# Editing a nanobody against an ABC-type glycine betaine transport protein

The target is an ABC-type glycine betaine transport system substrate-binding domain-containing protein from Enterobacterales.

Target sequence: MRLTSRLLGLLSATLLFTASVHAAPLILATKSFTEQHILSALTVQYLQKKGFQVQPQTNIATVISRNAMINKQVDMTWEYTGTSLIIFNHIKERMTPEQSYETVKRLDAKHGLVWLKPADMNNTYAFAMQRKRAEDEHINTMTF

Starting nanobody, numbered sequentially along the chain: EVQLVESGGGLVQAGGSLRLSCVASGIISSNQAMAWYRQPPGNERDWVATIMNGLTEYADSVKGRFTVSRDNAKNTLYLQMNSLEPEDTATYYCWDFRRRIWGQGTLVTVSS

Backbone model:
Amino acid sequence: MRLTSRLLGLLSATLLFTASVHAAPLILATKSFTEQHILSALTVQYLQKKGFQVQPQTNIATVISRNAMINKQVDMTWEYTGTSLIIFNHIKERMTPEQSYETVKRLDAKHGLVWLKPADMNNTYAFAMQRKRAEDEHINTMTF
Amino acid sequence: EVQLVESGGGLVQAGGSLRLSCVASGIISSNQAMAWYRQPPGNERDWVATIMNGLTEYADSVKGRFTVSRDNAKNTLYLQMNSLEPEDTATYYCWDFRRRIWGQGTLVTVSS
Repeated sequence: MRLTSRLLGLLSATLLFTASVHAAPLILATKSFTEQHILSALTVQYLQKKGFQVQPQTNIATVISRNAMINKQVDMTWEYTGTSLIIFNHIKERMTPEQSYETVKRLDAKHGLVWLKPADMNNTYAFAMQRKRAEDEHINTMTF
Repeated sequence: EVQLVESGGGLVQAGGSLRLSCVASGIISSNQAMAWYRQPPGNERDWVATIMNGLTEYADSVKGRFTVSRDNAKNTLYLQMNSLEPEDTATYYCWDFRRRIWGQGTLVTVSS
């Protein structure tokens, strides 16, 4: 009587269950202007090369995009740090681009958002993600 | 499993109006972002309108002619389409951002 053969069958079934999990597409909110389309196209190509499914959602207003990210309905967007600082966090003090980024990163973390600093830009664009989705997908850097 | 079902499409002459409905089989609320998209024949799916928390946004090509609204008691998203043009001919889909699902679509044909 061979008890060991039954144990091997159970292990194989367990591995099959864990190997079949598929992630939902990453939702990228994209505004309507040209720079956003370029950044969106680069982001889609980058993440697709990494094996992610990405679905861009075009022409989403800044306020809707932000609220949808906080509520886990949008996963990521490119945003001006000044918009988040002034419009969403109500800070009217003048800041350098670096100060704005660090302040926004700290304040938006309280809403479950993660900011990733990309290339150097006027009015500093940065990439924002919903934190839980970034953690689940192991996304902690963006380099092009 | 929640489903979205679009209806109200059909054939209409240019200048006419249609009202599309998207009924969800599950609860929708004001905090849930919902959108309309359309796919013209032989083309990619294009964004039309989004609604969340009473805020609305429209594609430039439909601003002033289309109105998105919702009736949460009926789990229904609406698209009122006025002053229809032949370029509005497409299959119209609703999209649920939270559930990340599409409806089956409803065909709108605008004749000259």

All structures and outcomes here are computed, by predicting each complex and assessing its interface, and none is measured.

## Variant 1: M52L

M52L may render the binder less potent than the parent sequence, here the starting nanobody, according to the prediction. Binder Met52, in CDR2, lies against the target's helical residues Ile64, Asn67 and Ala68. With leucine, no reliable binding pose emerges. The shorter, branched side chain may fit poorly given the rest of this particular sequence, and the edit is dropped.

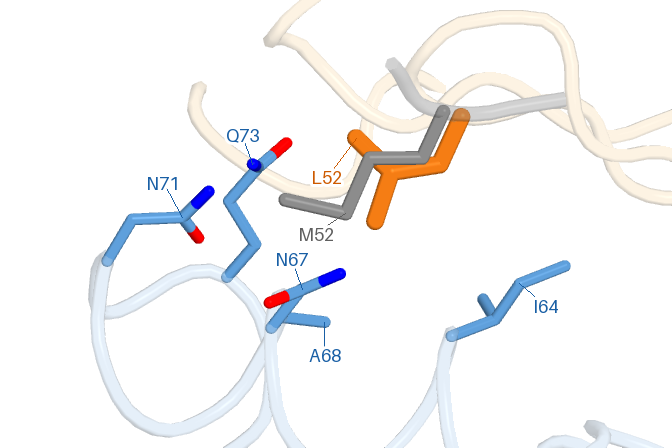
M52L beside target Ile64, Asn67 and Ala68, with the old side chain gray, the new one orange and target residues blue. The close-ups each come from a single predicted structure, whose polar contacts are dashed; the discussion ignores those that don't recur across predictions.

## Variant 2: A33N/E57W

The A33N/E57W variant's predicted affinity probably sinks below that of the parent sequence. Binder Ala33, in CDR1, hydrogen-bonds through its backbone to target Gln73, while Glu57, in CDR2, rests on target Ala61 and Ile64. The variant cannot be placed with confidence. Either the added polarity at 33 or the bulky ring at 57 could be responsible.

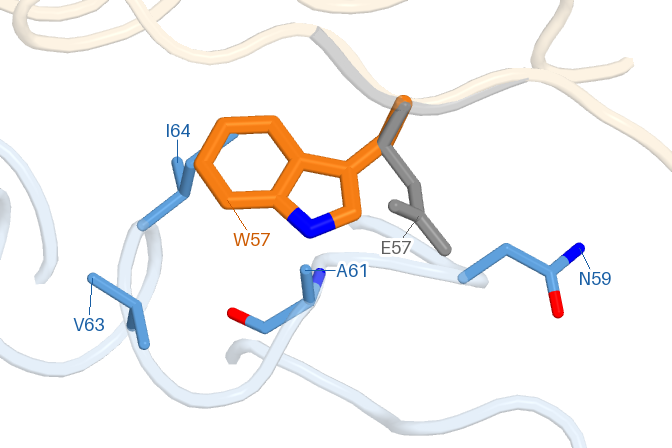
E57W, overlaid on the parent pose, near target Ala61, Val63 and Ile64.

## Variant 3: N53R

By the model's reckoning, the N53R variant is a weaker binder than the parent sequence. Binder Asn53, in CDR2, has no consistent partner on the target, yet a long, positively charged arginine there leaves the pose uncertain. The contacts do not explain this result.

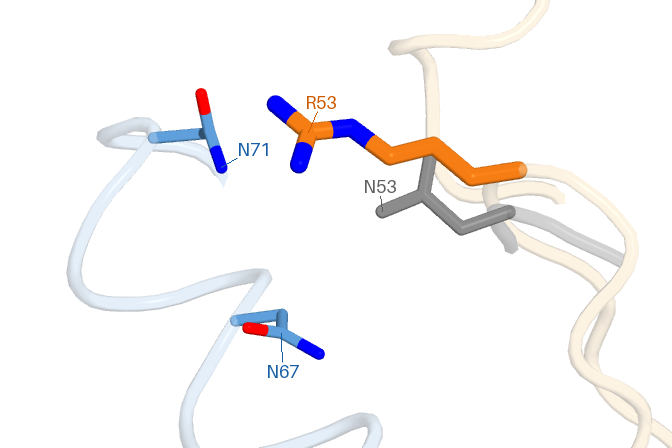
N53R with target Asn67 and Asn71.

## Variant 4: R100H

If R100H is tested, it is expected to come out behind the parent sequence. Binder Arg100, in CDR3, forms a salt bridge with target Asp75, hydrogen-bonds to the backbone of Pro25 and Lys72, and leans on Ile27, although the target's like-charged Arg133 is close. Histidine yields no dependable pose. Being shorter and mostly neutral, it probably cannot sustain this network.

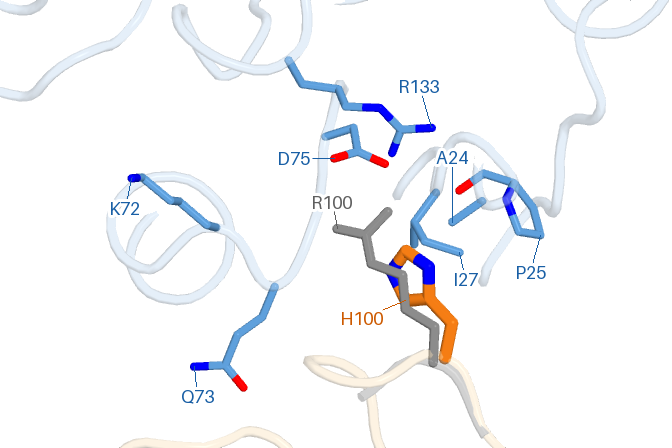
R100H, overlaid on the parent pose, among target Pro25, Lys72, Asp75 and Arg133.

## Variant 5: R100Y

The predicted consequence of R100Y is weakened binding. Tyrosine at this CDR3 position could in principle cover target Ile27 and donate a hydrogen bond, but it lacks the charge that pairs arginine with target Asp75. That may be part of the cost, though the variant's own contacts are unresolved.

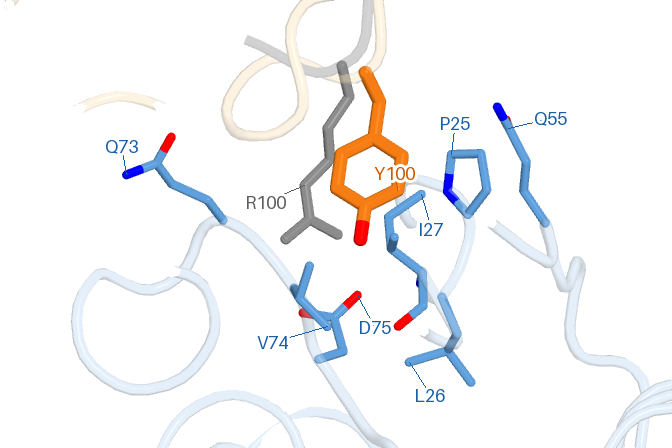
R100Y, overlaid on the parent pose, near target Pro25, Ile27 and Asp75.

## Variant 6: R98M

When you put R98M into the binder, predicted affinity for the target falls. Binder Arg98, in CDR3, lies against target Gln73, whereas the methionine variant finds no settled position. Methionine keeps a long, flexible chain, so the loss suggests that arginine's charged tip matters beyond this packing contact.

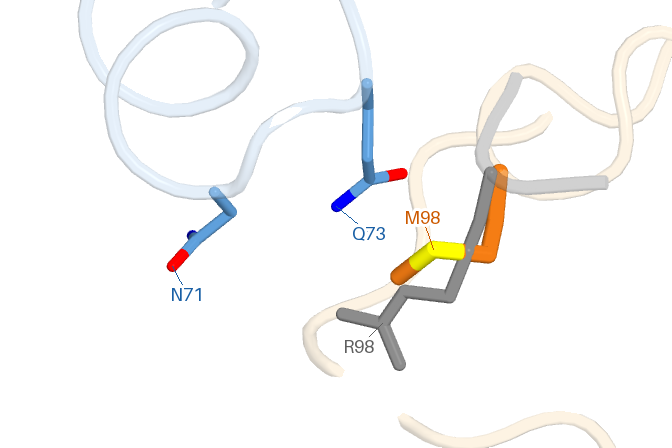
R98M with target Asn71 and Gln73.

## Variant 7: L55F/R98I

L55F/R98I may, as modelled, make the binder less potent than the parent sequence. Binder Leu55, in CDR2, only grazes target Val63 and Ile64, and phenylalanine adds bulk there. Isoleucine removes the Arg98 charge beside target Gln73. The resulting pose is unreliable, which agrees with R98M but does not clear Phe55 of a share in the loss.

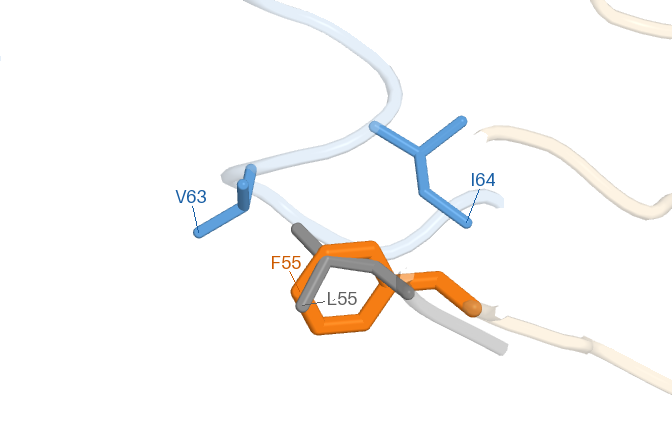
L55F beside target Val63 and Ile64.

## Variant 8: M52I/T56I

The M52I/T56I variant's computed affinity probably drops below that of the parent sequence. In CDR2, Met52 covers target Ile64, Asn67 and Ala68, and Thr56 just brushes Ile64. With both edits, no clear arrangement emerges. Extra hydrophobic character near this helix seems insufficient in itself, though the two effects cannot be separated.

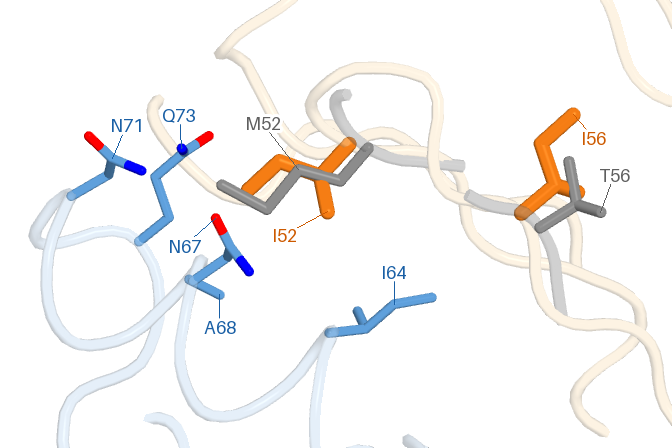
M52I/T56I near target Ile64, Asn67 and Ala68.

## Variant 9: T50N/E57D

The model rates T50N/E57D a weaker binder than the parent sequence. The CDR2 residues Thr50 and Glu57 both touch target Ile64, and Glu57 also reaches Ala61. The new contacts are uncertain, but asparagine lacks threonine's methyl group and aspartate is a carbon shorter than glutamate, so the pair plausibly offers this nonpolar patch less to rest against.

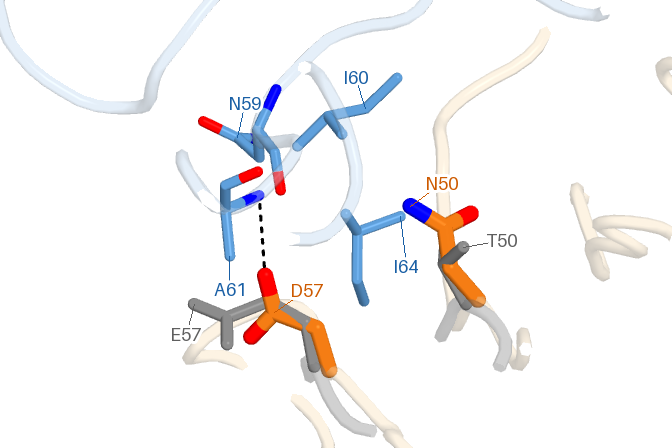
T50N/E57D near target Asn59, Ala61 and Ile64.

## Variant 10: N53I/R100N

If tested, N53I/R100N should trail the parent sequence, by the prediction. Binder position 53 has no regular contact to lose, while Arg100 holds the salt bridge to target Asp75 and bonds to the target backbone. No trustworthy pose results. The short, neutral Asn100 is the likelier cause, given the earlier single edits there, but it is not isolated.

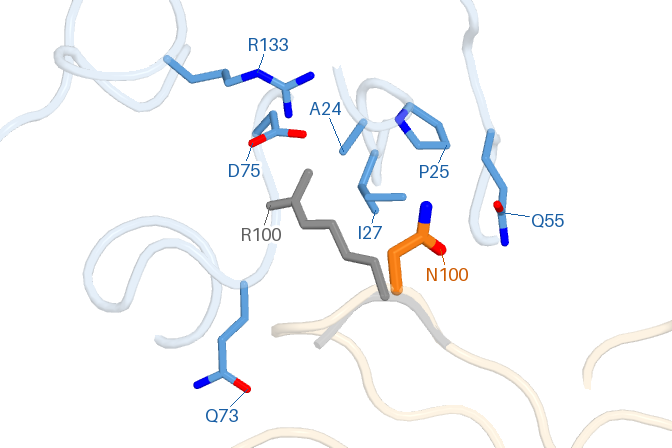
R100N, overlaid on the parent pose, near target Pro25, Ile27 and Asp75.

## Variant 11: M52F/N53T

The expected consequence of M52F/N53T is weaker binding. A rigid ring replaces the binder's flexible Met52 against target Ile64, Asn67 and Ala68, and its CDR2 neighbour becomes branched. The model cannot settle on a complex. Crowding at the helix or an altered loop shape could account for this.

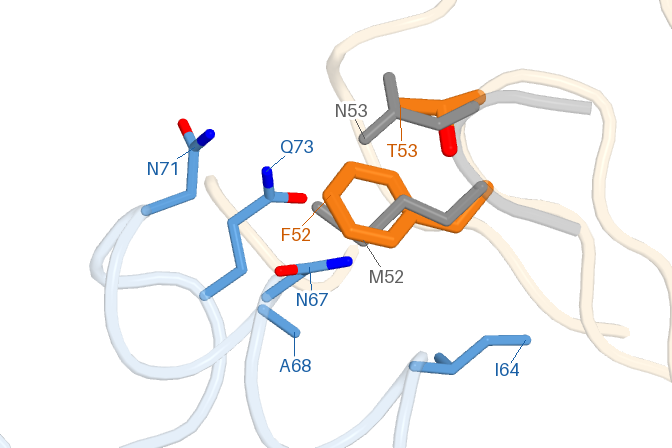
M52F/N53T beside target Ile64, Asn67 and Ala68.

## Variant 12: T50I/R100K

When you put T50I/R100K into the binder, modelled affinity falls. Isoleucine enlarges binder position 50 against target Ile64. Lysine keeps the charge that Arg100 presents to target Asp75, but loses the flat guanidinium group that can bond in several directions. The pose is doubtful, so either charge alone is insufficient or Ile50 may carry its own penalty. The parent sequence is still the starting nanobody.

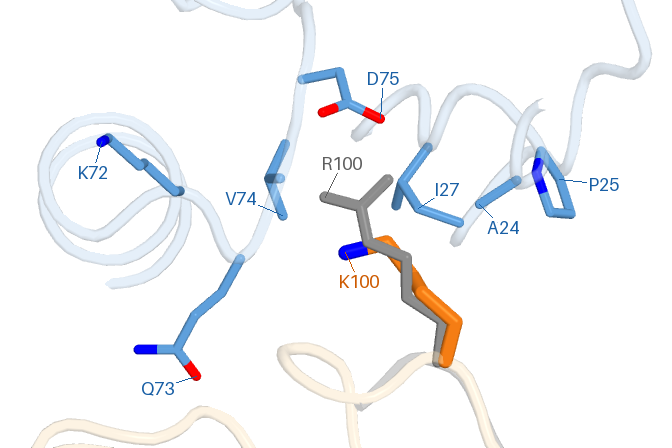
R100K, overlaid on the parent pose, near target Pro25, Lys72 and Asp75.

## Variant 13: Q32N

Q32N may render the binder more potent than the parent sequence, according to the prediction. This CDR1 edit keeps the amide and shortens the side chain by one carbon. Both versions only skim target Gln73, so the contacts leave the gain unexplained. Q32N is carried into the parent sequence.

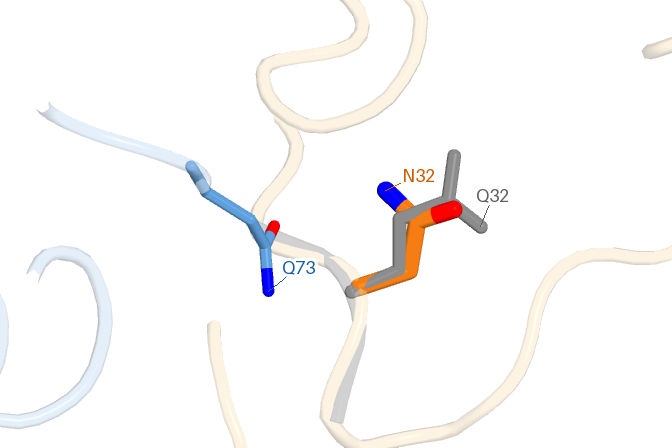
Q32N beside target Gln73.

## Variant 14: A33N

The A33N variant's predicted affinity probably sinks far below that of the parent sequence. Binder Ala33 bonds to target Gln73 through its backbone, which asparagine could also do, yet no convincing pose survives. The side chain is therefore the likely problem, perhaps because an amide sits poorly near the target's nonpolar Ile64 and Ala68. The edit is dropped.

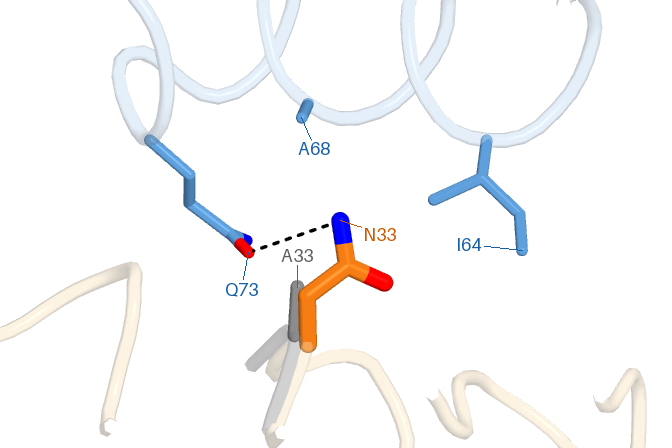
A33N with target Ile64, Ala68 and Gln73.

## Variant 15: A33L/W95F

By the model's reckoning, A33L/W95F is a stronger binder than the parent sequence. Binder Leu33 keeps the backbone hydrogen bond to target Gln73, and Asn32 gains a bond to the same residue. In CDR3, Trp95 touches target Ile27, Gln55 and Gln57, while the smaller Phe95 retains only Ile27. Binder Leu55 also loses its contact with target Val63, as does binder Phe97 with target Val74.

A better fit of CDR1 around Gln73 may outweigh the lost packing, but neither edit can be credited alone. Both join the parent sequence.

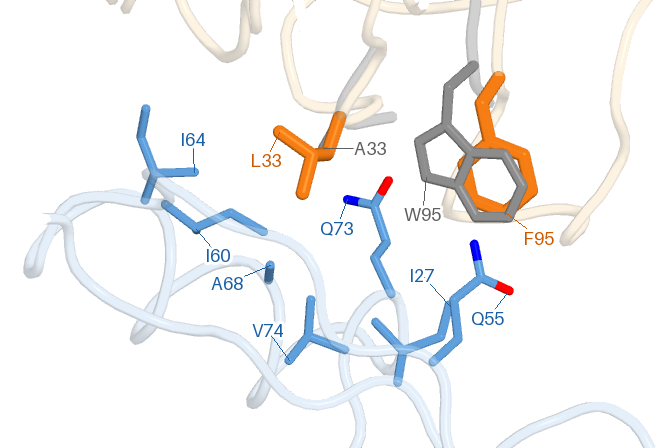
A33L/W95F among target Ile27, Gln55, Ile64 and Gln73.

## Variant 16: M52L/F97L

If M52L/F97L is tested, it is expected to come out ahead of the parent sequence. Binder Leu52 keeps methionine's contacts with target Asn67 and Ala68 but gives up Ile64. Nearby, binder Thr50 gains contact with Ile64, and Leu55 with target Val63 and Asn67. In CDR3, Phe97 touches target Ile27, Gln57 and Gln73, whereas Leu97 meets only Gln57. The binder also loses the hydrogen bonds from Asn32 to target Gln73 and from Arg100 to the target Lys72 backbone, along with Phe95's contact with Ile27.

M52L alone fares worse in the starting sequence, so context appears to matter. Smaller CDR3 side chains may let CDR2 settle differently along the helix, or F97L may simply outweigh a cost of Leu52. Both edits are carried forward.

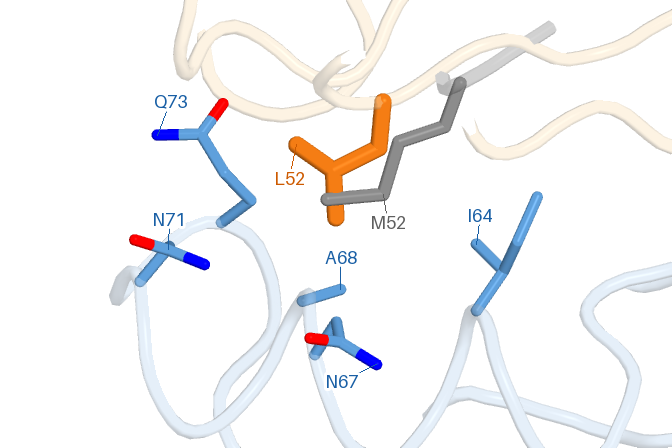
M52L beside target Ile64, Asn67 and Ala68.

## Variant 17: L33E/R98L

The predicted consequence of L33E/R98L is greatly weakened binding. In the parent sequence, binder Leu33 both touches and hydrogen-bonds to target Gln73. Binder Arg98 now fills the role first held by Arg100: it forms the salt bridge to target Asp75, bonds to the backbone of Pro25 and Lys72, and lies against Ile27 and Gln73.

The variant has no credible pose. Leucine cannot make arginine's polar interactions, and glutamate brings a charge near nonpolar target residues, so either edit could be costly. Neither is kept.

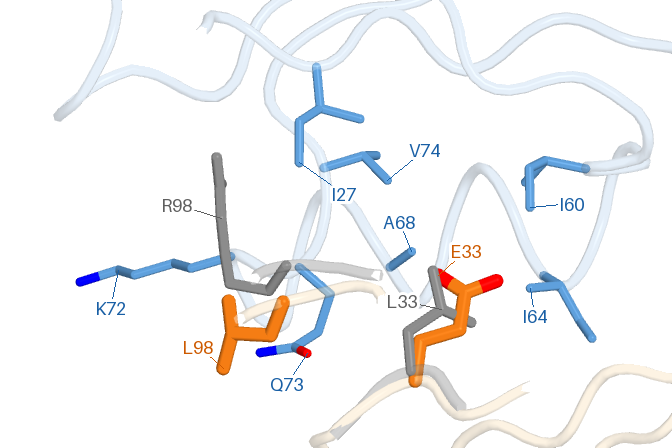
L33E/R98L, overlaid on the parent pose, among target Ile27, Ile64, Lys72 and Gln73.

## The final design: Q32N/A33L/M52L/W95F/F97L

The best design is variant 16, which has a confidently modelled interface and is predicted to bind far better than the starting nanobody.

Final sequence: EVQLVESGGGLVQAGGSLRLSCVASGIISSNNLMAWYRQPPGNERDWVATILNGLTEYADSVKGRFTVSRDNAKNTLYLQMNSLEPEDTATYYCFDLRRRIWGQGTLVTVSS

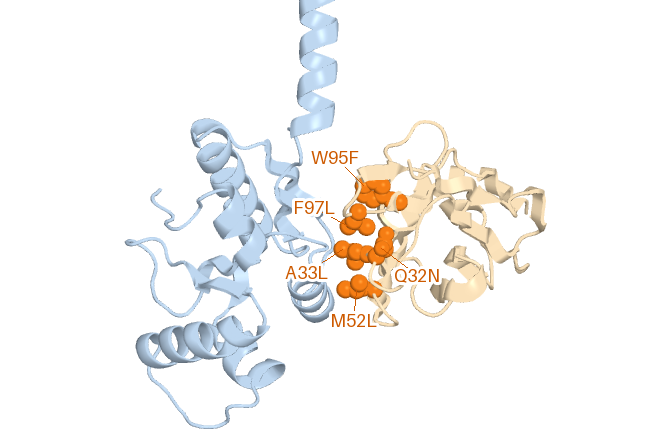
The whole final complex, with the target pale blue, the binder pale orange and side chains that differ from the start as orange spheres.

## What this target wants from a binder

The predictions favor a CDR3 arginine that reaches target Asp75 and the backbone of Pro25 and Lys72. Arg98 does this in the final design, while Arg100 touches target Gln55 and hydrogen-bonds to Gln57. Every variant that replaces either arginine fares worse.

Along the target helix from Val63 to Ala68, they favor moderately sized CDR2 side chains with nonpolar surface: Thr50, Leu52 and Leu55. Binder Glu57 adds packing and a hydrogen bond to the target Ala61 backbone. The unedited framework residues Tyr37 and Trp47 meet target Gln57 and Asn59, respectively.

Near target Gln73, they favor Asn32 and a nonpolar residue at binder position 33. The smaller hydrophobic Phe95 and Leu97 are supported only as parts of paired edits. The changes to avoid, on these predictions, are asparagine and possibly glutamate at 33, arginine at 53, and loss of the CDR3 arginines. New aromatic rings in CDR2 also deserve caution, although each appears only alongside another edit.